# Shaping an antibody against a DUF6881 protein

The target is a DUF6881 domain-containing protein from Bacillota, possibly just one domain of it. Its binding site consists mostly of loops, with some strand and helix residues.

Target sequence: MERNIEYIQLFMEYESDDMPMVYFYEVDVNDDRFALRAIEIFVDRTVKFYNDLYCDVVEVCPIPTVDELNEKVWGEGFYATIISKGKFDEIWNTGIYNESLTAT

Starting antibody Fv: VH: EVQLVQSGAEVKKPGSSVKVSCKASGGTFSNYAISWVRQAPGQGLEWMGAIDPRFGIANYAQKFQGRVTITADESTSTAYMELSSLRSEDTAVYYCARQGLTRPYLEYWGQGTLVTVSS VL: NFMLTQPHSVSESPGKTVTISCTRSSGDVRAFYVQWYQQRPGSAPTTVIYENSKRASGVPDRFSGSIDSSSNSASLTISGLKTEDEADYYCQSSYPPRVPLIFGGGTKLTVL

Here is the predicted structure of the unmutated complex.
């Protein structure tokens, strides 16, 4: 079966030193929307990578759709968009994120 | 009206297994997740795991991974929680609760099922 | 993972106001919703507050929820306290997708 992969960028409005400002998810839509890879960007632009999100965490949670995230199912401060695989892979491979930390 | 009705109390020996049922009525069964929460005597609430019928996969708390199995039967609108290798510290009231599919909170609770593990 | 810390017990007289705190150990309390559950002796829990401040159906207006970013905490406030409010109260929050549901340790409310 051909994979259906969706790439999501998610912004958090509220700044915190110990919580990401920007999240990226590579989502396998045909595998119950579980993330294959995740990227977290912090206020100091430190980048953290997760490629065993479900293997390293015993609590497995599907990633909501962009529409559900924008309806604030996780919290009031979130804003989500669809992005390209190329954008996801660039950050994944370089560890560099130079864009805005806030939705504009 | 949403109701969650659980199976009756059970007395079990250490090393055995227990399977608690949770029959949901009111609303569409597949539009909601069913969570399982336990409470040992005199203790607080502890989330065990959940099943989301849209996603077909159960999620488990790390503490229970490998010992708990959560399943659902859509044709009977019933969820099940099975806990194996029982120990005396598993003595608790086990609750099922309805959860929104992508929302991390519990809306309606079952009446609870007391499971007593004693030799 | 994170923890939610509640006082073990609080007490207050009928007609007065009580506030029960719930402090989140890591992550910003504003990011992910806080819920509150009431459990009367011998009964199953019931939902009183969801999504920080929204009252569940049938919950009286004297129950309110709030969050405070400076202390990284949530609060349940019960005004016009009645003897039937005597119960255990639990806060709950999450960090999806990794930590879907974490409860606080619970607070026993005694109405004198």
């Amino acid at each position: 079966m051909e994979r259906n992969i969706e790439y999501i960028q998610l912004f958090m409005e509220y700044e915190s030193d110990d919580m990401p400002m920007v999240y990226f998810y590579e989502v396998d839509v045909n595998d119950d929307r579980f993330a294959l890879r995740a990227i977290e960007i912090f206020v100091d632009r430190t980048v953290k990578f997760y490629n065993d999100l479900y293997c390293d965490v015993v609590e497995v949670c599907p990633i909501p759709t962009v529409d559900e995230l924008n309806e604030k199912v996780w919290g009031e401060g979130f804003y989500a968009t669809i992005i390209s695989k190329g954008k996801f892979d660039e950050i994944w491979n370089t560890g560099i994120y130079n864009e805005s930390l806030t939705a504009t | 009206e949403v109701q969650l009705v659980q199976s009756g109390a059970e007395v079990k020996k250490p090393g055995s297994s227990v399977k608690v049922s949770c029959k949901a009525s009111g609303g569409t069964f597949s539009n909601y997740a069913i969570s399982w929460v336990r409470q040992a005597p005199g203790q607080g609430l502890e989330w065990m795991g959940a099943i989301d019928p849209r996603f077909g996969i159960a999620n488990y708390a790390q503490k229970f991974q490998g010992r708990v199995t959560i399943t659902a039967d859509e044709s009977t609108s019933t969820a099940y929680m099975e806990l194996s290798s029982l120990r005396s510290e598993d003595t608790a009231v086990y609750y099922c609760a309805r959860q929104g599919l992508t929302r991390p909170y519990l809306e309606y609770w079952g009446q609870g099922t007391l499971v007593t593990v004693s030799s | 993972n994170f923890m939610l810390t509640q006082p073990h017990s609080v007490s207050e007289s009928p007609g007065k106001t009580v506030t029960i705190s719930c402090t989140r150990s890591s992550g910003d309390v504003r990011a992910f919703y806080v819920q509150w559950y009431q459990q009367r002796p011998g009964s199953a829990p019931t939902t009183v507050i969801y999504e920080n401040s929204k009252r569940a159906s049938g919950v009286p207006d004297r129950f309110s929820g709030s969050i405070d970013s400076s202390s990284n905490s949530a609060s349940l406030t019960i005004s016009g306290l009645k003897t039937e409010d005597e119960a255990d109260y639990y806060c709950q929050s999450s960090y999806p997708p990794r930590v879907p549901l974490i409860f606080g340790g619970g607070t026993k409310l005694t109405v004198l």

All structures and outcomes here are computed predictions, unverified by measurement. Numbering runs sequentially along each chain. Binder residues are marked VH or VL; unmarked residues belong to the target.

## Mutant 1

Problem: Does VH Thr102Tyr with VL Arg30Leu/Pro97Ile reduce predicted affinity?

Solution: Yes, predicted affinity decreases. Originally, VH Thr102 touches Pro64, VL Arg30 touches Tyr14, and VL Pro97 in CDR-L3 forms a backbone hydrogen bond with Cys61. Proline's rigidity may support that bond, but the mutant cannot be placed reliably.

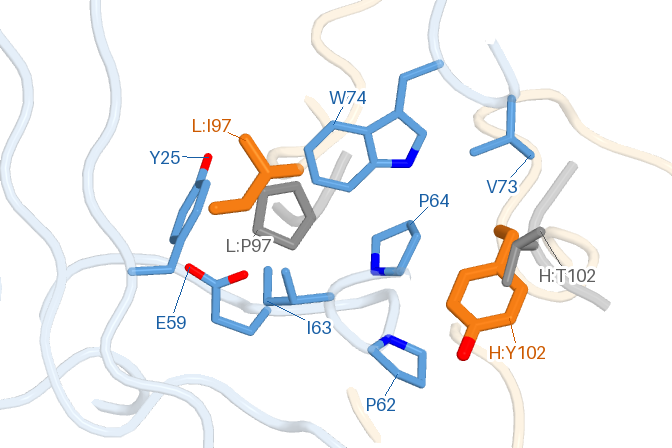
VL Pro97Ile and VH Thr102Tyr near Tyr25, Pro64 and Trp74, with old side chains gray, new ones orange and target residues blue. In every panel, a dashed line is a polar contact in that particular model; some don't hold up in repeat predictions, and the text doesn't count them.

## Mutant 2

Problem: Does VL Arg30Lys/Tyr95Phe disrupt modelled association?

Solution: Yes, severe disruption is predicted. Beforehand, VL Arg30 in CDR-L1 rests against Tyr14, and VL Tyr95 in CDR-L3 grazes Pro20 and Tyr23. Both mutations are conservative, and no dependable structure emerges to explain the loss.

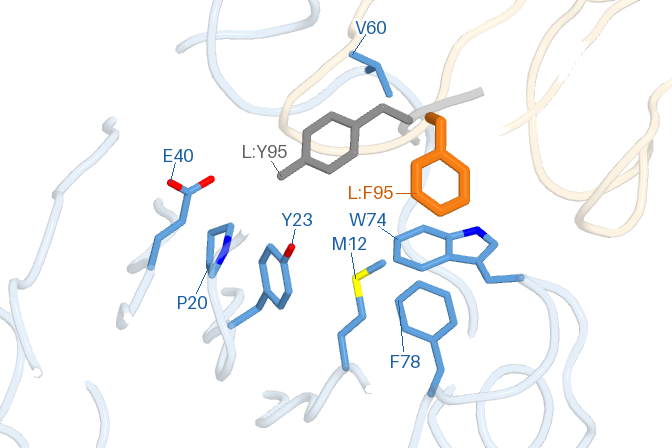
VL Tyr95Phe near Pro20 and Tyr23.

## Mutant 3

Problem: After VH Gly56Pro with VL Phe32His, how well should the antibody bind?

Solution: Probably about as well as before, by prediction. VH position 56 in CDR-H2 makes no lasting contact either way. VL His32 keeps phenylalanine's packing against Phe78, suggesting another flat ring can serve. The starting design is retained.

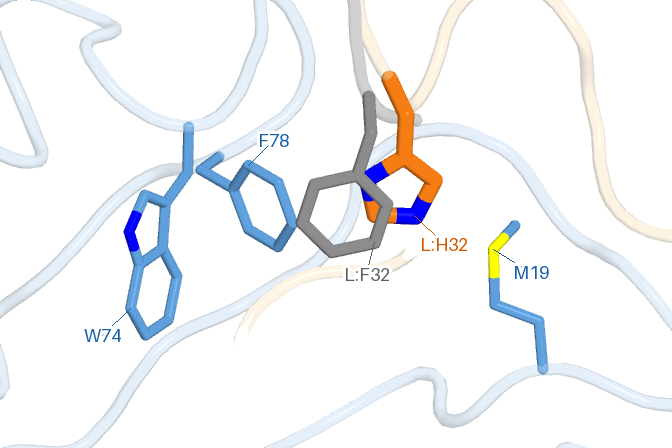
VL Phe32His near Met19, Trp74 and Phe78.

## Mutant 4

Problem: Is VL Asp28Ser/Phe32Tyr/Tyr33Ser/Pro97Leu predicted to give a stronger binder or a weaker one?

Solution: A much weaker one is expected. The original CDR-L1 residues contact Met19, Phe78 and the loop from Lys72 to Glu76, while VL Pro97 meets Cys61 and Ile63. Several supports may vanish together, though the mutant's placement is uncertain.

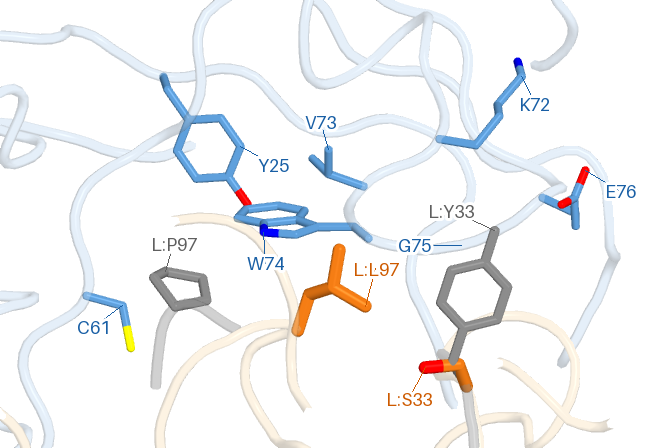
VL Tyr33Ser/Pro97Leu laid onto the earlier design's pose, near Cys61, Lys72 and Glu76.

## Mutant 5

Problem: Does VH Arg54Lys with VL Ala31Ser/Tyr33Asn reduce predicted affinity?

Solution: No, predicted affinity rises greatly, making this the best design so far. In CDR-H2, VH Lys54 forms a salt bridge with Asp32, which arginine only brushed. VL Ser31 keeps Met12 but releases Met19. VL Asn33 gives up tyrosine's packing and its bond to Glu76, and hydrogen-bonds to the backbone of Val73 as well as Lys72.

A small amide may suit this exposed backbone, but the antibody also shifts, bringing CDR-H3 onto Pro62, so no mutation earns sole credit.

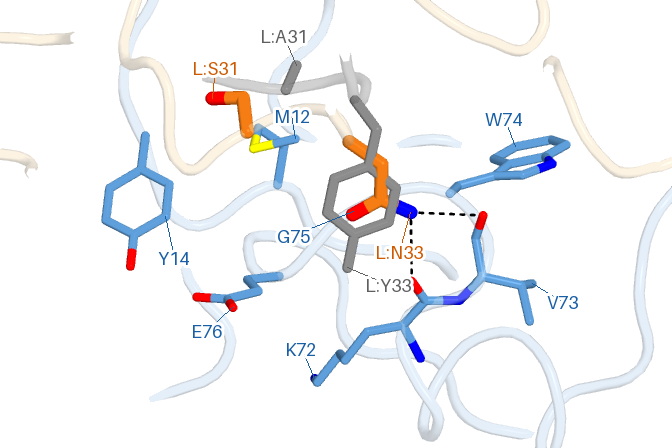
VL Ala31Ser/Tyr33Asn near Met12, Lys72 and Val73.

## Mutant 6

Problem: Does VH Leu101Ile with VL Asp28Ile disrupt modelled association?

Solution: Yes, modelled association suffers badly. Previously, VH Leu101 lies against Pro62 and VL Asp28 against Tyr14. Isoleucine branches close to the backbone and might strain either loop, but there is no trustworthy complex to check.

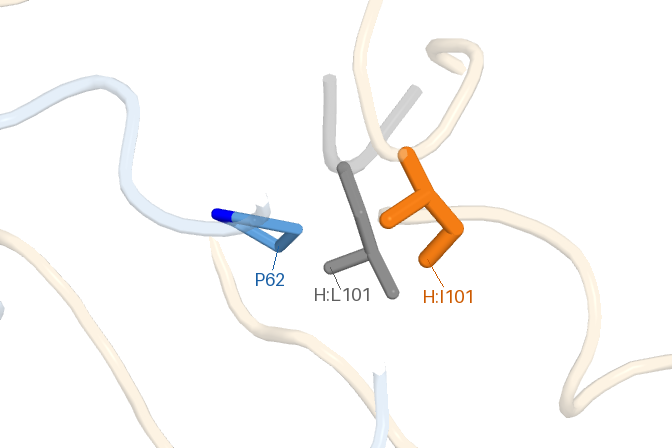
VH Leu101Ile beside Pro62.

## Mutant 7

Problem: After VH Phe55His with VL Phe32Tyr/Asn33Phe/Ser53Asn, how well should the antibody bind?

Solution: Far less well, by prediction. VH His55 adds a hydrogen bond to Asp32, VL Tyr32 keeps Phe78 but loses Met12, and VL position 53 stays unengaged. VL Phe33 trades bonds to the Lys72 and Val73 backbone for packing, while VL Arg30 loses its backbone bonds to Glu76 and Gly77. Packing may compensate poorly for hydrogen bonds along this loop.

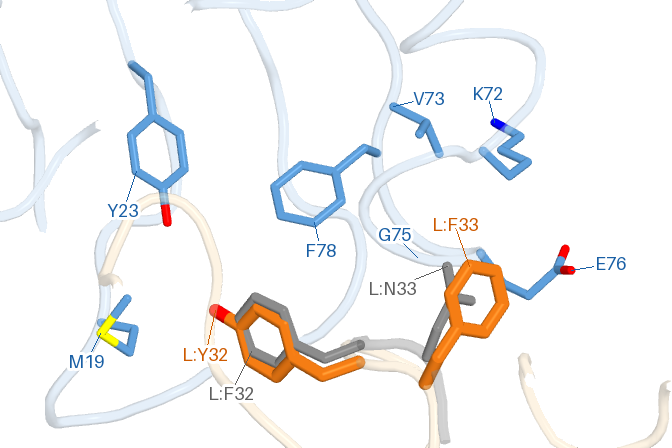
VL Phe32Tyr/Asn33Phe near Lys72, Val73 and Phe78.

## Mutant 8

Problem: Is VH Phe55Leu/Thr102Leu with VL Asp28Tyr/Arg30Glu predicted to give a stronger binder or a weaker one?

Solution: A far weaker one is predicted. The replaced VH residues touch Phe34, Pro62 and Pro64, and both VL residues touch Tyr14. Glutamate could be repelled near Glu76, although the new contacts are too uncertain to tell.

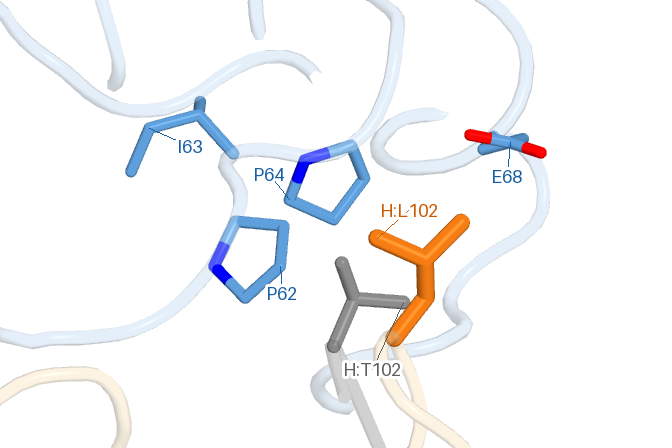
VH Thr102Leu near Pro62, Pro64 and Glu68.

## Mutant 9

Problem: Does VH Phe55Met/Arg103Lys with VL Asp28Val reduce predicted affinity?

Solution: Yes, predicted affinity falls sharply. VH Met55 keeps Phe34 and reaches Asp31 and Asp32, while VH Lys103 retains Val73. However, VL Val28 leaves Tyr14, VL Ser31 leaves Met12, and VL Arg30 loses its backbone bonds. A loosened CDR-L1 may outweigh the added VH packing.

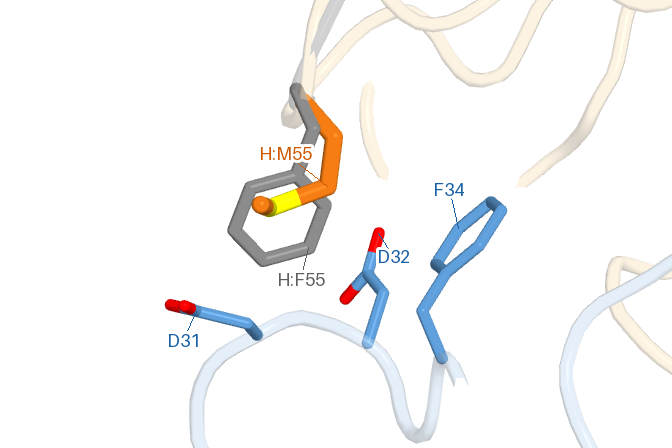
VH Phe55Met near Asp31, Asp32 and Phe34, with the old binder laid onto the new pose.

## Mutant 10

Problem: Does VH Thr102Tyr with VL Arg30Met/Ser31Ile disrupt modelled association?

Solution: Yes, strong disruption is expected. VH Tyr102 extends its packing to Arg33 and Glu68, but VH Leu101 loses Pro62. VL Met30 forfeits the backbone bonds to Glu76 and Gly77. VL Ile31 leaves Met12 and picks up the Glu76 bond, perhaps an incomplete repair.

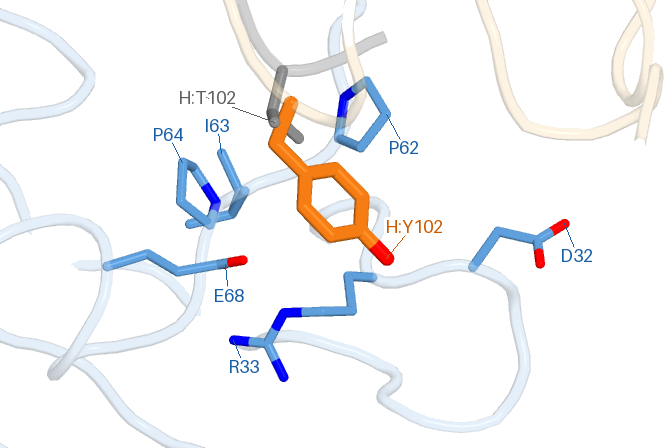
VH Thr102Tyr near Arg33, Pro62, Pro64 and Glu68.

## Mutant 11

Problem: After VH Phe55Lys with VL Tyr95Phe, how well should the antibody bind?

Solution: Better than before, by prediction, and both mutations carry forward. VH Lys55 preserves packing against Phe34 and adds a salt bridge to Asp31. VL position 95 touches Met19 with either ring. Lysine's hydrocarbon stem and charged tip plausibly suit this aromatic, acidic patch, though its effect is not isolated.

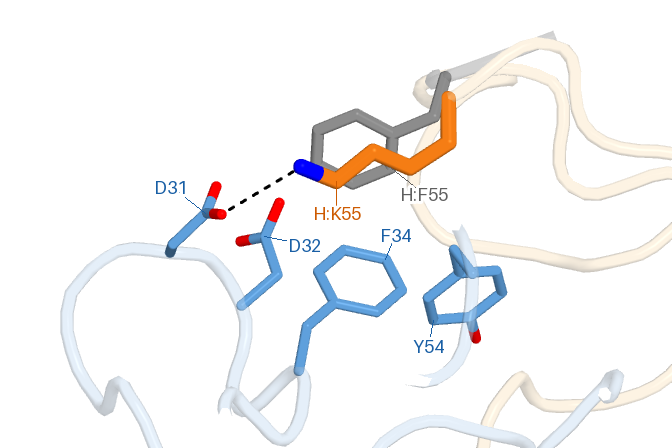
VH Phe55Lys near Asp31, Asp32 and Phe34.

## Mutant 12

Problem: Is VH Asp52Thr/Ile57Leu/Arg103Ile with VL Ser31Val predicted to give a stronger binder or a weaker one?

Solution: A weaker one is expected. VH Thr52 keeps Phe34, VH Leu57 adds Cys55, and VL Val31 adds Tyr14 and Ser16. Yet VH Ile103 cannot form arginine's salt bridge with Glu68, and VL Arg30 loses its Gly77 bond. These polar losses may outweigh the extra packing.

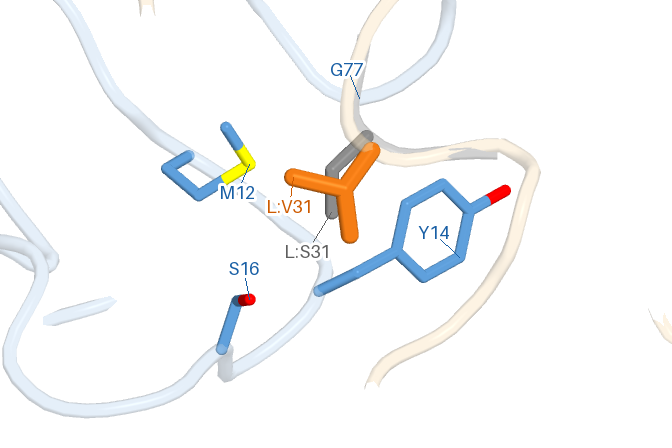
VL Ser31Val near Met12, Tyr14 and Ser16.

## Mutant 13

Problem: Does VH Asn31Ser/Ala33Tyr/Asp52Ser with VL Pro100His reduce predicted affinity?

Solution: No, predicted affinity increases, and all four mutations are kept. Where alanine made no stable contact, VH Tyr33 in CDR-H1 lies against Cys61 and Pro62 and hydrogen-bonds to Glu59. VH Ser52 eases off Phe34, VH Lys54 gains a salt bridge to Asp31, and the other mutated positions stay unengaged. Both the new ring and the removal of an acid near an acidic patch could help.

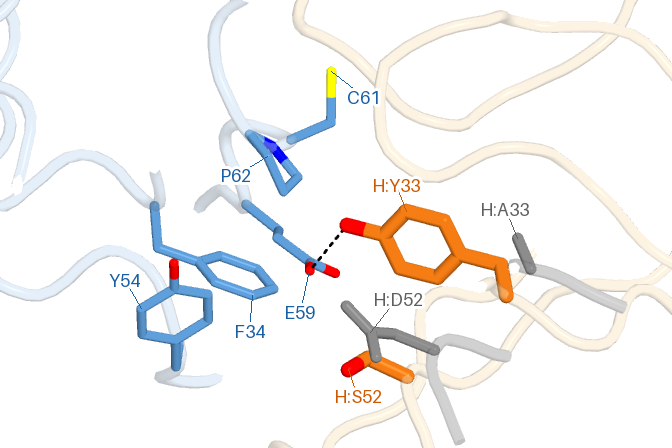
VH Ala33Tyr/Asp52Ser near Phe34, Glu59, Cys61 and Pro62.

## Mutant 14

Problem: Does VH Leu101Phe with VL Pro97Phe disrupt modelled association?

Solution: Yes, modelled association is heavily disrupted. VH Phe101 keeps Pro62 and adds Phe34. VL Phe97 retains the Cys61 backbone bond but exchanges Tyr23 and Trp74 for Ala38, and VL Arg30 loses its Gly77 bond. Compact proline may fit this aromatic pocket better.

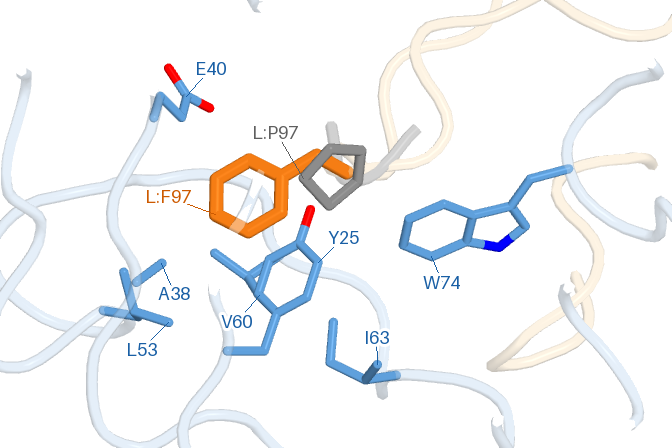
VL Pro97Phe near Tyr25, Ala38, Val60 and Trp74.

## Mutant 15

Problem: After VH Tyr33Phe with VL Ser31Ile/Phe32Arg, how well should the antibody bind?

Solution: Less well, by prediction. VH Phe33 keeps its packing but lacks the hydroxyl that bonded to Glu59. VL Ile31 adds Tyr14 and VL Arg32 bonds to Tyr23, yet CDR-L1 loses backbone bonds to Trp74 and Gly77. Either chain's losses could be responsible.

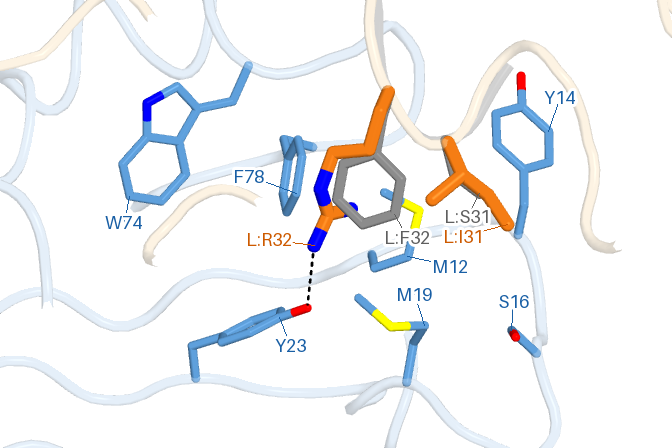
VL Ser31Ile/Phe32Arg near Met12, Tyr14, Tyr23 and Phe78.

## Mutant 16

Problem: Is VH Ile57Tyr with VL Asp28Val predicted to give a stronger binder or a weaker one?

Solution: A weaker one is predicted. VH Tyr57 keeps Tyr54, adds Cys55 and bonds to the Asp56 backbone. VL Val28 leaves Tyr14, and its neighbors lose Met12 packing and backbone bonds to Trp74 and Gly77. As in mutant 9, valine may unsettle CDR-L1.

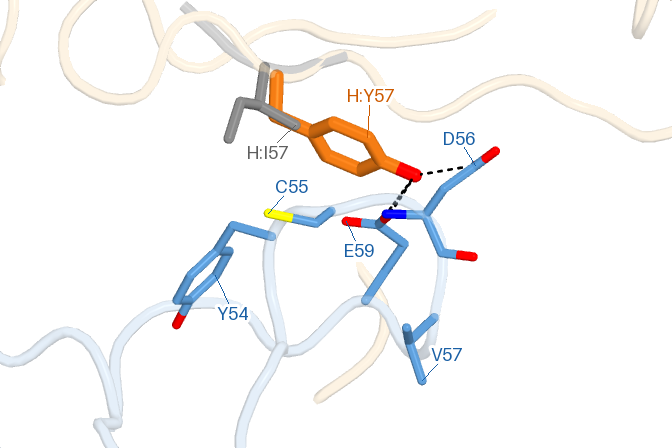
VH Ile57Tyr near Tyr54, Cys55 and Asp56.

## Mutant 17

Problem: Does VH Lys54Ser/Lys55Met reduce predicted affinity?

Solution: Yes, predicted affinity drops steeply. The salt bridges to Asp31 and Asp32 disappear. VH Ser54 only skims the surface, while VH Met55 still meets Phe34, suggesting that packing alone cannot replace this pair's positive charge.

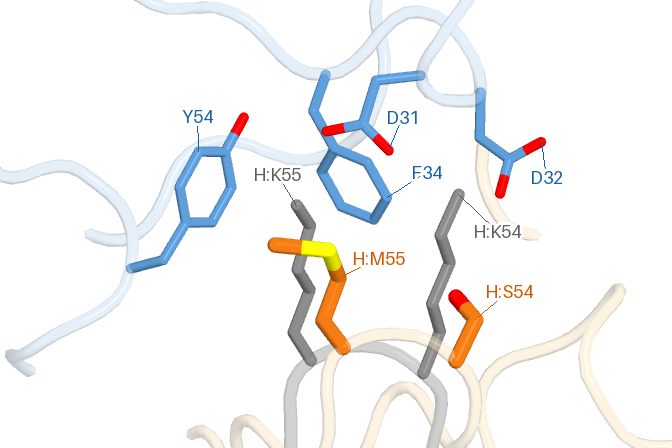
VH Lys54Ser/Lys55Met near Asp31, Asp32 and Phe34.

## What this target wants

The best design overall is mutant 13, which includes the mutations of mutants 5 and 11 and is predicted to bind far better than the start.

Final sequence: VH: EVQLVQSGAEVKKPGSSVKVSCKASGGTFSSYYISWVRQAPGQGLEWMGAISPKKGIANYAQKFQGRVTITADESTSTAYMELSSLRSEDTAVYYCARQGLTRPYLEYWGQGTLVTVSS VL: NFMLTQPHSVSESPGKTVTISCTRSSGDVRSFNVQWYQQRPGSAPTTVIYENSKRASGVPDRFSGSIDSSSNSASLTISGLKTEDEADYYCQSSFPPRVHLIFGGGTKLTVL

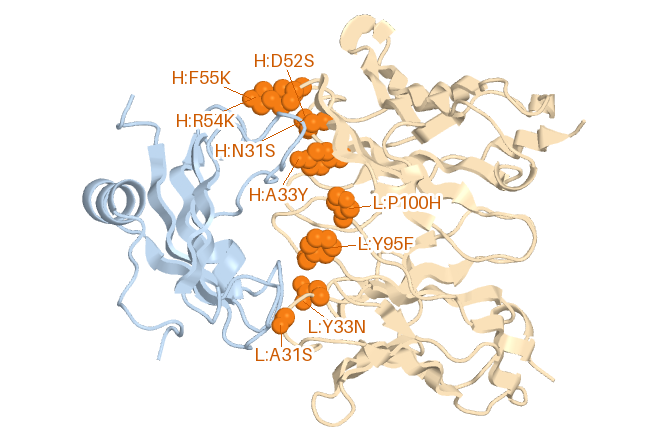
The final complex, with the target pale blue, the binder pale orange and side chains that differ from the start as orange spheres.

In VH, the predictions favor lysines at 54 and 55 facing Asp31 and Asp32, arginine at 103 facing Glu68, and tyrosine at 33, offering a ring to Pro62 and a hydroxyl to Glu59. VH Leu101 and VH Thr102 supply modestly sized packing around Pro62.

In VL, they favor a CDR-L1 that hydrogen-bonds to the target backbone from Lys72 to Gly77, with aspartate at 28, arginine at 30, small polar residues at 31 and 33, and a ring at 32 against Phe78. In CDR-L3, VL Pro97 fills the aromatic pocket and VL Arg98, never varied, pairs with Glu40.

They disfavor neutralizing the VH lysines, enlarging VL Pro97, and gaining hydrophobic contact at the expense of hydrogen bonds or salt bridges. Because every mutant combines mutations, each single-position preference remains an inference.